# An antibody Fv against S-adenosylmethionine decarboxylase proenzyme

The target, S-adenosylmethionine decarboxylase proenzyme from Eubacteriales: MKYSGYHLVIDLFGCNFDQLENTEYIIEMLKKLARALDTKIVAKAFHKFHPQGFSGALIISESHITIHTWPEDAYIGIDIFTCSKCFDPRKIVAYLKENLIFKKVEIKEILRGKID

The starting antibody Fv: VH: QVQLVESGGGVVQPGRSLRLSCAASGFTISDGGIHWVRQAPGKGLEWVAVMYIKQNYTDYVDSVKGRFTISRDNSKNTLYLQMNRLRAEDTAVYYCARESLVEEPLPDYTTYEPEIVWGQGTTVTVSS VL: DIQMTQSPSSLSASVGDRVTITCRASQGIRDVLGWYQQKPGKAPKRLIYAADKLESGVPSRFSGSGSGTEFTLTISSVQPEDFVTYYCLQDMYIRWTFGGGTKVEIK

This is the structural model for those sequences.
Amino acid sequence: MKYSGYHLVIDLFGCNFDQLENTEYIIEMLKKLARALDTKIVAKAFHKFHPQGFSGALIISESHITIHTWPEDAYIGIDIFTCSKCFDPRKIVAYLKENLIFKKVEIKEILRGKID
Amino acid sequence: QVQLVESGGGVVQPGRSLRLSCAASGFTISDGGIHWVRQAPGKGLEWVAVMYIKQNYTDYVDSVKGRFTISRDNSKNTLYLQMNRLRAEDTAVYYCARESLVEEPLPDYTTYEPEIVWGQGTTVTVSS
Amino acid sequence: DIQMTQSPSSLSASVGDRVTITCRASQGIRDVLGWYQQKPGKAPKRLIYAADKLESGVPSRFSGSGSGTEFTLTISSVQPEDFVTYYCLQDMYIRWTFGGGTKVEIK
Repeated sequence: MKYSGYHLVIDLFGCNFDQLENTEYIIEMLKKLARALDTKIVAKAFHKFHPQGFSGALIISESHITIHTWPEDAYIGIDIFTCSKCFDPRKIVAYLKENLIFKKVEIKEILRGKID
Repeated sequence: QVQLVESGGGVVQPGRSLRLSCAASGFTISDGGIHWVRQAPGKGLEWVAVMYIKQNYTDYVDSVKGRFTISRDNSKNTLYLQMNRLRAEDTAVYYCARESLVEEPLPDYTTYEPEIVWGQGTTVTVSS
Repeated sequence: DIQMTQSPSSLSASVGDRVTITCRASQGIRDVLGWYQQKPGKAPKRLIYAADKLESGVPSRFSGSGSGTEFTLTISSVQPEDFVTYYCLQDMYIRWTFGGGTKVEIK
């Protein structure tokens, strides 16, 4: 079984409010994550909402990483799409645990563009 | 087998200090949160403090801020609760509890749910 | 901080009775709520996590329901070992909050 793309949809619940309000911290965490996944950042776009909340996207050489934060709901949504690498979800969760405090994670793995 | 064992409880006078230990076995204290929870005689459970290990983040219930401090010793796989300027109302059984995330696979989702492991408790009595 | 209001504070029941305990959160906590049993002189034991999921090894007479702000623990047929104290816990936030507890007494 072969696929063109590999997509992780990650929901983090019970996140720390102070961390989610720190936009600079979140941006640096995303850049660090991209580097830990051995990908090159080719473009980025970020938008901070008022009174709180943040959306970000990194275009990486393999596709993209996006994030949305809802500090008022203690929630982060992250998606990682790649066309050439099989990311181990457990390693990604371990990496997130090094940088973020959260109480619950939900992960859906979506295989894209079936070839066979 | 994952276990937590508290120690260091005893009888002390008001105004004195005491250091509790929370020692782990069957796992290494390297991530997640270690909470302290206390229960005064005949009363309910009260959250006291937490340390999230990887983030070196601490928080305390307001009644103990400035008096209680969490620290750790990675070489002994142990977390400490330093309790200064003890008051009679600090009399309680003190539990440590570790929260960590456990993978639960589902057909279309994998969830990581908190698992909480409790110690047996250690008794602190503050009286004249 | 979130307040957890647990009711009743005590109740009397006979073996075989259906027992219902409720908790209300002062703000939404999704399904991040646990129900705990505590026997005298023992550490709390979690029975239910994620509001409605039964812990491994916990008898099926225990069940949980609710989300958001209203939560219920049900014991469908109380057994002699169930006459102890129960607590709800919200652990959605950094600071945990317990309900005040419910002592289930034999009648």

The site centered on a target strand running from Lys103 to Glu109, rich in charged side chains. Nearby lay a helix bearing Arg90, Val93, Lys97 and Glu98, a loop containing Ile101 and Phe102, and a patch around Phe13 and Asn16. The antibody's long CDR-H3 followed the strand, CDR-H2 met the helix end and loop, and the light chain reached the patch.

Antibody residues carry H: or L: for the heavy or light chain, and residues without a prefix belong to the target. Numbering is sequential along each chain. Every structure and binding outcome described here was computationally predicted rather than measured.

## The heavy chain along the target strand

The first change, H:T111S, was predicted to destabilize the complex severely. In CDR-H3, H:Thr111 had rested against Glu106, and with serine the antibody could no longer be placed reliably on the target. Threonine's extra methyl group may have helped the packing or favored an extended backbone, but there was no dependable structure to show this.

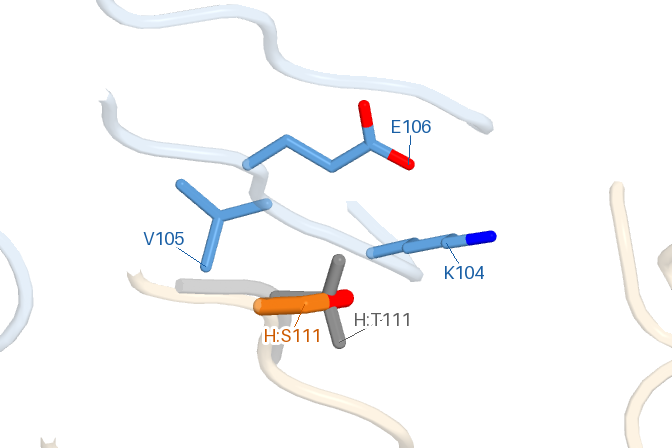
H:T111S is shown with the old side chain in gray, the new one in orange, and target Lys104, Val105 and Glu106 in blue. Dashes in these pictures mark polar contacts in a single prediction; the text follows the consensus of the predictions, so the two can differ.

Combining H:Y52P, H:D108E and H:Y112W also gave a large predicted destabilization relative to the start. H:Tyr52 in CDR-H2 had contacted Ile101 and hydrogen-bonded to Lys103. In CDR-H3, H:Asp108 had only grazed Lys108, while H:Tyr112 had lain against Val93, Val105 and Ile107 and paired its backbone with that of Val105. No trustworthy arrangement emerged, and the damage could not be assigned to any one change.

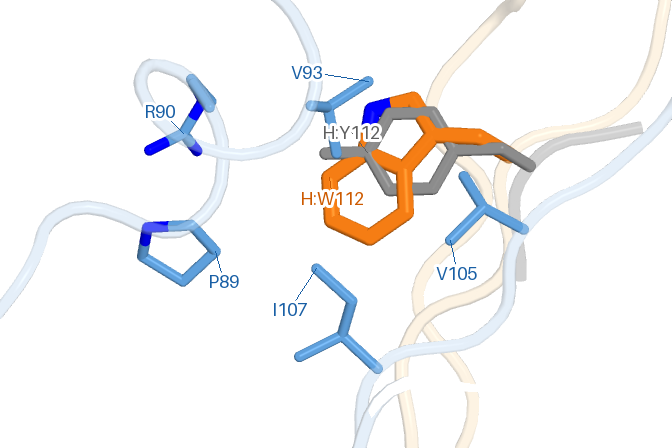
H:Y112W is shown among target Pro89, Arg90, Val93, Val105 and Ile107.

## Around Lys103 and Phe13

The next design added H:L101W, H:D108N and L:V32F to the starting sequence and was predicted to stabilize the complex greatly. In CDR-H3, H:Trp101 kept leucine's contacts with Lys97 and Phe102 and added a hydrogen bond to the Lys103 backbone. H:Asn108 remained at the margin. In CDR-L1, L:Val32 had made no consistent contact, whereas L:Phe32 reached Phe13, Lys103 and Lys104. An aromatic ring can suit such a surface because lysine has a long hydrocarbon stem beneath its charge.

Elsewhere, the L:Asp91 backbone gained a hydrogen bond to Lys103, and H:Tyr112 lost touch with Ile107. This design alone could not apportion the credit, and all three changes were carried forward.

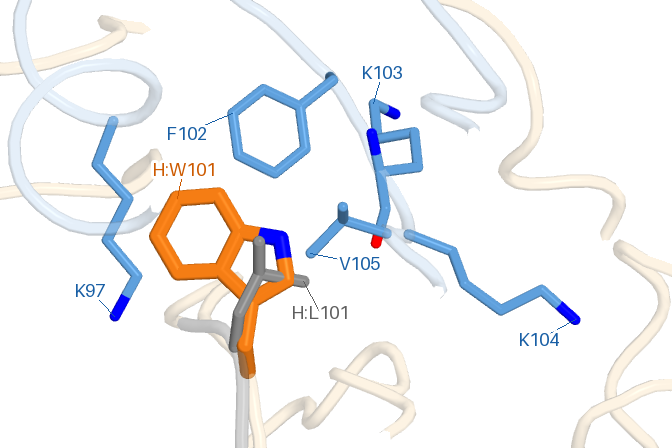
H:L101W appears beside target Lys97, Phe102, Lys103, Lys104 and Val105.

On that background, L:M92Y was predicted to stabilize the complex further. The CDR-L3 methionine had only skimmed the target. Tyrosine settled against Phe13, Gly14 and Ala74 and hydrogen-bonded to the backbones of Asp73 and Ala74. A ring tipped with a hydroxyl probably suited this mix of nonpolar surface and exposed backbone, outweighing losses that included the H:Tyr52 bond to Lys103 and the L:Asp31 salt bridge to Lys104. H:Asn108 also gained a backbone pairing with Glu109. This became the best design so far.

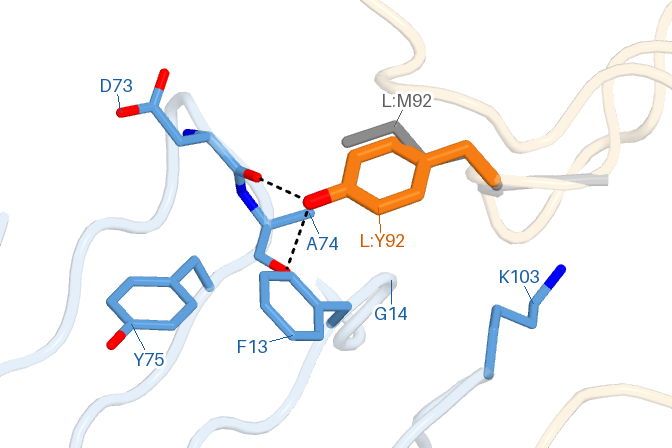
L:M92Y is drawn with target Phe13, Gly14, Asp73, Ala74, Tyr75 and Lys103.

## CDR-H3 and its neighboring loops

Together, H:Y112D, H:E113D and L:I94Q were predicted to destabilize the complex. H:Asp112 gave up tyrosine's packing against Val93 and Val105, along with the backbone bond to Val105. H:Asp113 retained the salt bridge to Lys104 but lost the packing there. In CDR-L3, L:Gln94 kept isoleucine's contact with Asn16, reached Ile101, and added hydrogen bonds to Asn16 and the Gly14 backbone. Placing a short, charged side chain by the valines was a plausible cause, although it was not tested alone. The changes were dropped.

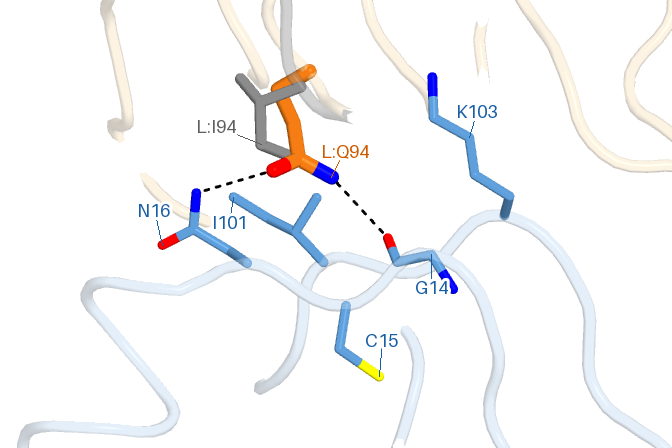
L:I94Q is shown near target Gly14, Cys15, Asn16, Ile101 and Lys103.

When H:T111S was tried again, now on the best design so far, predicted stability was essentially unchanged. Serine traded threonine's packing against Glu106 for glancing contact with the strand, and H:Glu113 sat close to the similarly charged Glu106. Threonine was retained. The contacts acquired since the start may have cushioned a change that had earlier been very costly, a reminder that a substitution's effect depends on its background.

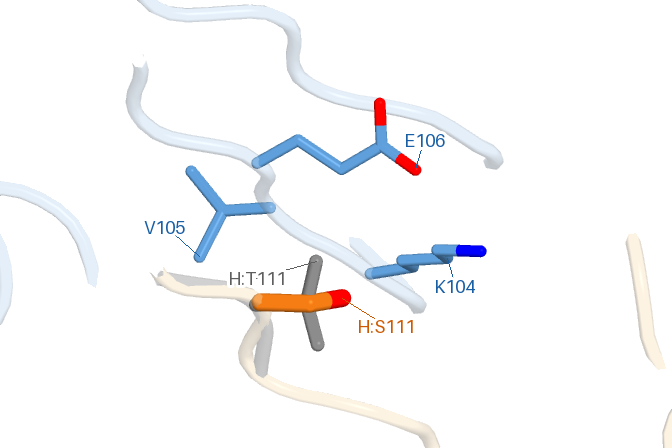
H:T111S is seen against target Lys104, Val105 and Glu106.

H:L106G was predicted neither to stabilize nor to destabilize the complex appreciably. Neither leucine nor glycine made a lasting contact from this CDR-H3 position, so the side chain appeared to contribute little to the interface. H:Thr111 picked up contact with Lys104, but the change was not adopted.

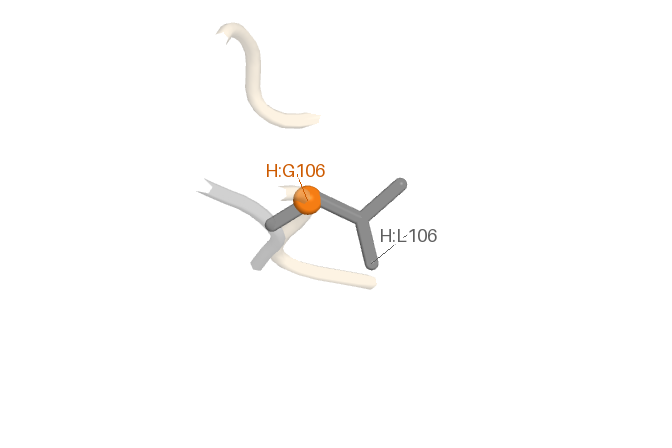
H:L106G is shown with no target residue close enough to be drawn.

With H:E113Y, the prediction was a less stable complex. Glutamate had lain along Lys104 and formed a salt bridge with it, whereas the neutral tyrosine only brushed Lys103 and Lys104. The H:Trp101 bond to the Lys103 backbone and the H:Pro114 contact with Lys104 also disappeared. A ring apparently could not stand in for the acidic partner of Lys104.

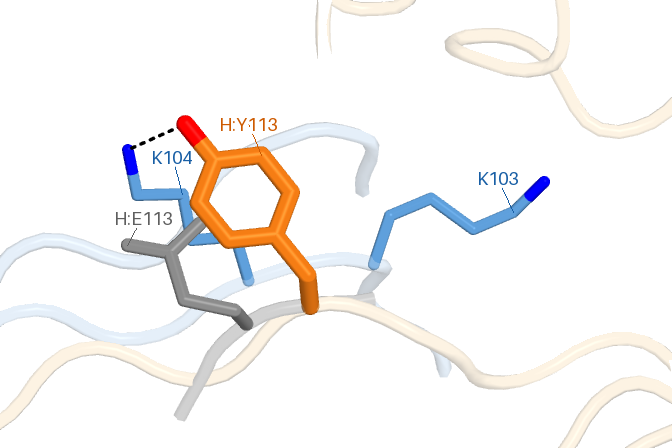
H:E113Y appears next to target Lys103 and Lys104.

A design carrying H:L106G, H:N108D and H:P114N was predicted to destabilize the complex. H:Gly106 again stayed clear of the target. H:Asp108 lacked asparagine's backbone pairing with Glu109, and H:Asn114 exchanged proline's packing against Lys104 for a faint contact with Lys103. Since the glycine had been tolerated alone, the other two changes were the likelier causes, though they could not be separated.

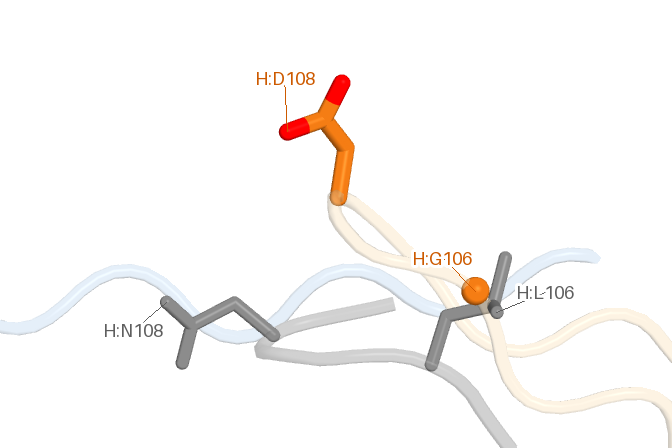
H:N108D and H:L106G are shown with the old binder laid onto the new pose and no target residue near enough to draw.

For H:Y57T, H:E99Y and H:Y112W in combination, the predicted effect was destabilizing. In CDR-H2, H:Thr57 kept contact with Ile101 but lost tyrosine's contact with Asn16 and hydrogen bond to Asp18. In CDR-H3, H:Tyr99 still lay against Lys103, but a hydrogen bond to that residue's backbone replaced glutamate's salt bridge. H:Trp112 preserved tyrosine's contacts and extended to Pro89, Arg90 and Ile107. The broader packing apparently did not make up for the polar interactions lost.

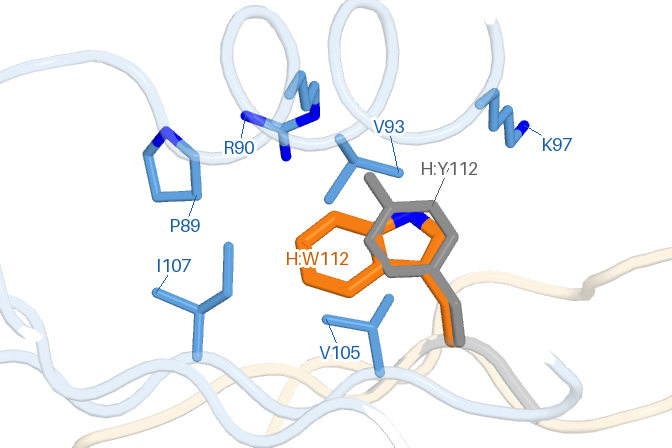
H:Y112W is drawn with target Pro89, Arg90, Val93, Lys97, Val105 and Ile107.

The reversion H:W101L was predicted to destabilize the complex. Leucine still touched Lys97 and Phe102, but the hydrogen bond to the Lys103 backbone vanished, as did the H:Pro114 contact with Lys104. A new salt bridge from H:Asp31 to Lys97 did not compensate. This isolated one member of the earlier triple change and supported a contribution from tryptophan itself, probably because its indole offers both a broad face and a hydrogen-bond donor.

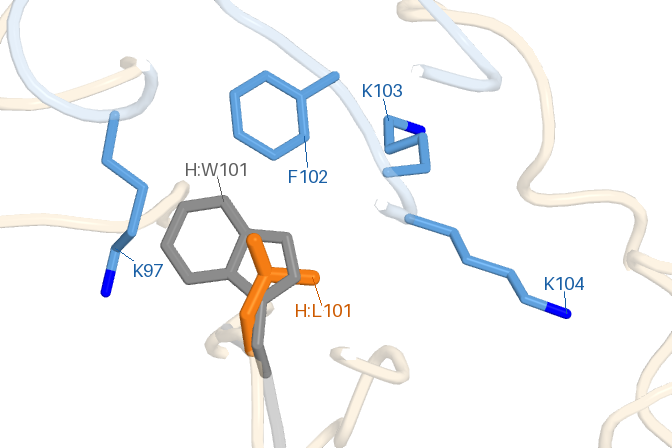
H:W101L is shown beside target Lys97, Phe102, Lys103 and Lys104.

H:P114H lowered the predicted stability of the complex. Proline had rested against Lys104, while histidine contacted Lys103 and hydrogen-bonded to its backbone. Meanwhile H:Trp101 lost its own bond to that backbone, and H:Glu113 lost both its packing and its salt bridge with Lys104. As neither histidine nor asparagine preserved the Lys104 contact, proline's rigid ring may have helped shape this end of the loop.

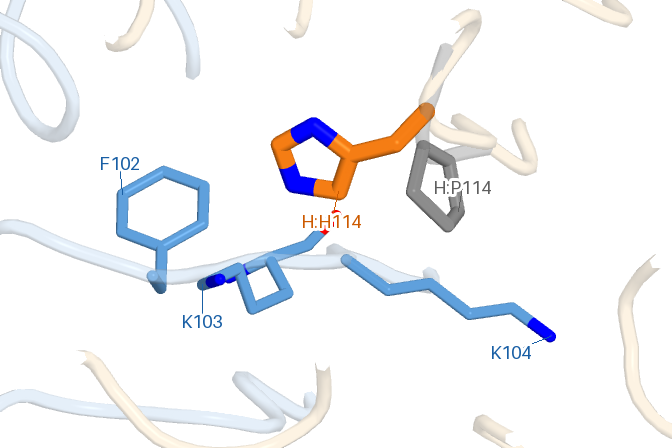
H:P114H appears with target Phe102, Lys103 and Lys104.

## CDR-H2 at the end of the helix

The single change H:Y52N was predicted to destabilize the complex sharply. Tyrosine had leaned on Ile101, but asparagine found no steady partner. Its neighbors suffered too: H:Lys54 left Glu98, and H:Gln55 lost its contact with Leu100 and its hydrogen bond to the Lys97 backbone. Although L:Ile94 now reached Ile101, the tyrosine ring seemed necessary for seating CDR-H2 against this part of the target.

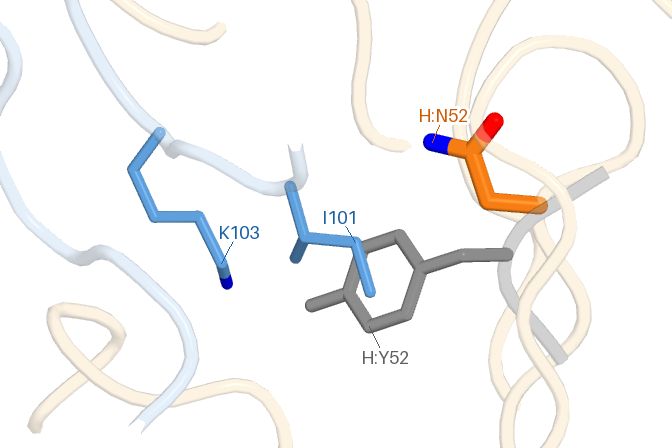
H:Y52N is shown near target Ile101 and Lys103.

## Backbone pairing from Val105 to Glu109

Introducing H:T111D was predicted to destabilize the complex. Aspartate lost threonine's hold on Glu106, and the backbone bonds from H:Asn108 to Glu109 and from H:Thr110 to Ile107 broke. New contacts from H:Pro105 to Val93 and from H:Pro107 to Pro89 and Glu109 suggested that the loop had shifted. Repulsion from Glu106 and aspartate's weak preference for strand geometry were both plausible reasons.

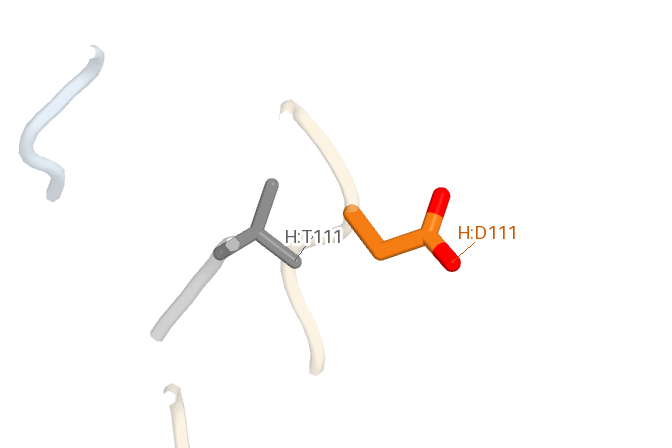
H:T111D is shown with the old binder superimposed on the new pose and no target residue within drawing distance.

The set H:K54H, H:E99W and H:Y109N yielded a complex predicted to be less stable. H:His54 scarcely reached Glu98, against which lysine had packed. H:Trp99 contacted Lys103 but could not form the salt bridge. In CDR-H3, H:Asn109 lost tyrosine's hydrogen bond to Glu106 and its packing across Glu106 and Lys108. The backbone pairings with Ile107 and Glu109 were lost as well. Each change removed something, so none could be singled out.

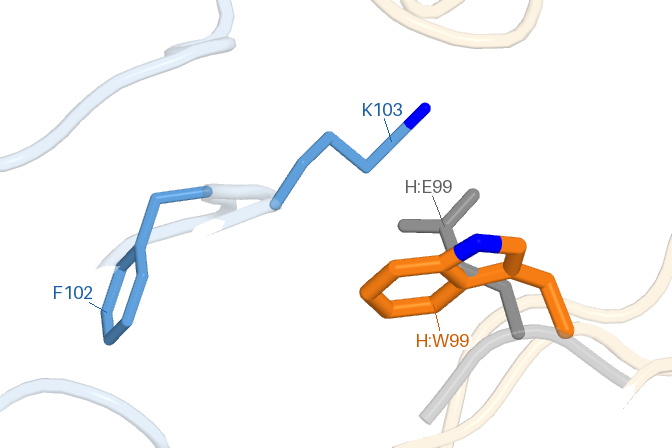
H:E99W is drawn beside target Phe102 and Lys103.

Making H:T111F, L:Y93F and L:I94P at once was predicted to destabilize the complex greatly. H:Phe111 left Glu106, packed against Val93 and paired its backbone with Val105. Those had been the partners of H:Tyr112, which suggested a slip in the loop's alignment with the strand, and the H:Asn108 pairing with Glu109 was gone. In CDR-L3, L:Phe93 lacked the bond that tyrosine's backbone had made to Lys103, and L:Pro94 kept only a light touch on Asn16. Either loop, or both, could have been responsible.

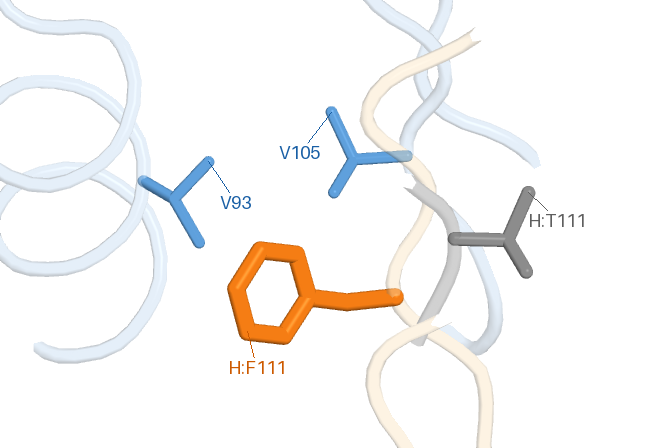
H:T111F appears with target Val93 and Val105, with the old binder overlaid on the new pose.

## The interface as a whole

The best design overall carried H:L101W, H:D108N, L:V32F and L:M92Y, and was predicted to form a far more stable complex than the starting antibody.

Its sequence: VH: QVQLVESGGGVVQPGRSLRLSCAASGFTISDGGIHWVRQAPGKGLEWVAVMYIKQNYTDYVDSVKGRFTISRDNSKNTLYLQMNRLRAEDTAVYYCARESWVEEPLPNYTTYEPEIVWGQGTTVTVSS VL: DIQMTQSPSSLSASVGDRVTITCRASQGIRDFLGWYQQKPGKAPKRLIYAADKLESGVPSRFSGSGSGTEFTLTISSVQPEDFVTYYCLQDYYIRWTFGGGTKVEIK

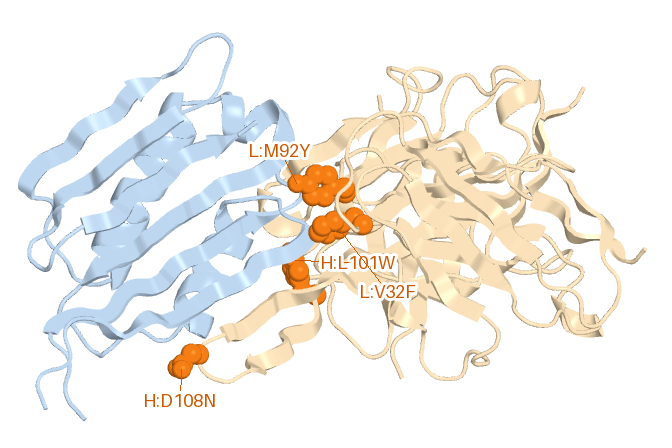
The whole final complex is shown with the target in pale blue, the binder in pale orange, and side chains that differ from the start as orange spheres.

The predictions favored a binder whose CDR-H3 paired with the target strand, joining the backbones of H:Asn108, H:Thr110 and H:Tyr112 to Glu109, Ile107 and Val105. Along that stretch, they favored a small, uncharged side chain at H:111, preferably threonine, and proline at H:114. Acidic H:Glu99 and H:Glu113 supplied partners for Lys103 and Lys104, although H:Glu99 was never changed alone.

Around the strand, the predictions favored aromatic side chains in particular places. The clearest cases were H:Tyr52 against Ile101, H:Trp101 against Lys97 and Phe102, and L:Tyr92 against Phe13, Gly14 and Ala74, with the latter two also bonding to target backbone. L:Phe32, H:Tyr57, H:Tyr109 and H:Tyr112 fitted the pattern, but their evidence came from combined changes. The side chain at H:106 appeared dispensable.

The predictions argued against shrinking the well-seated rings, swapping the lysines' acidic partners for aromatics, placing a negative charge beside Glu106, or gaining new contacts at the expense of the backbone pairing.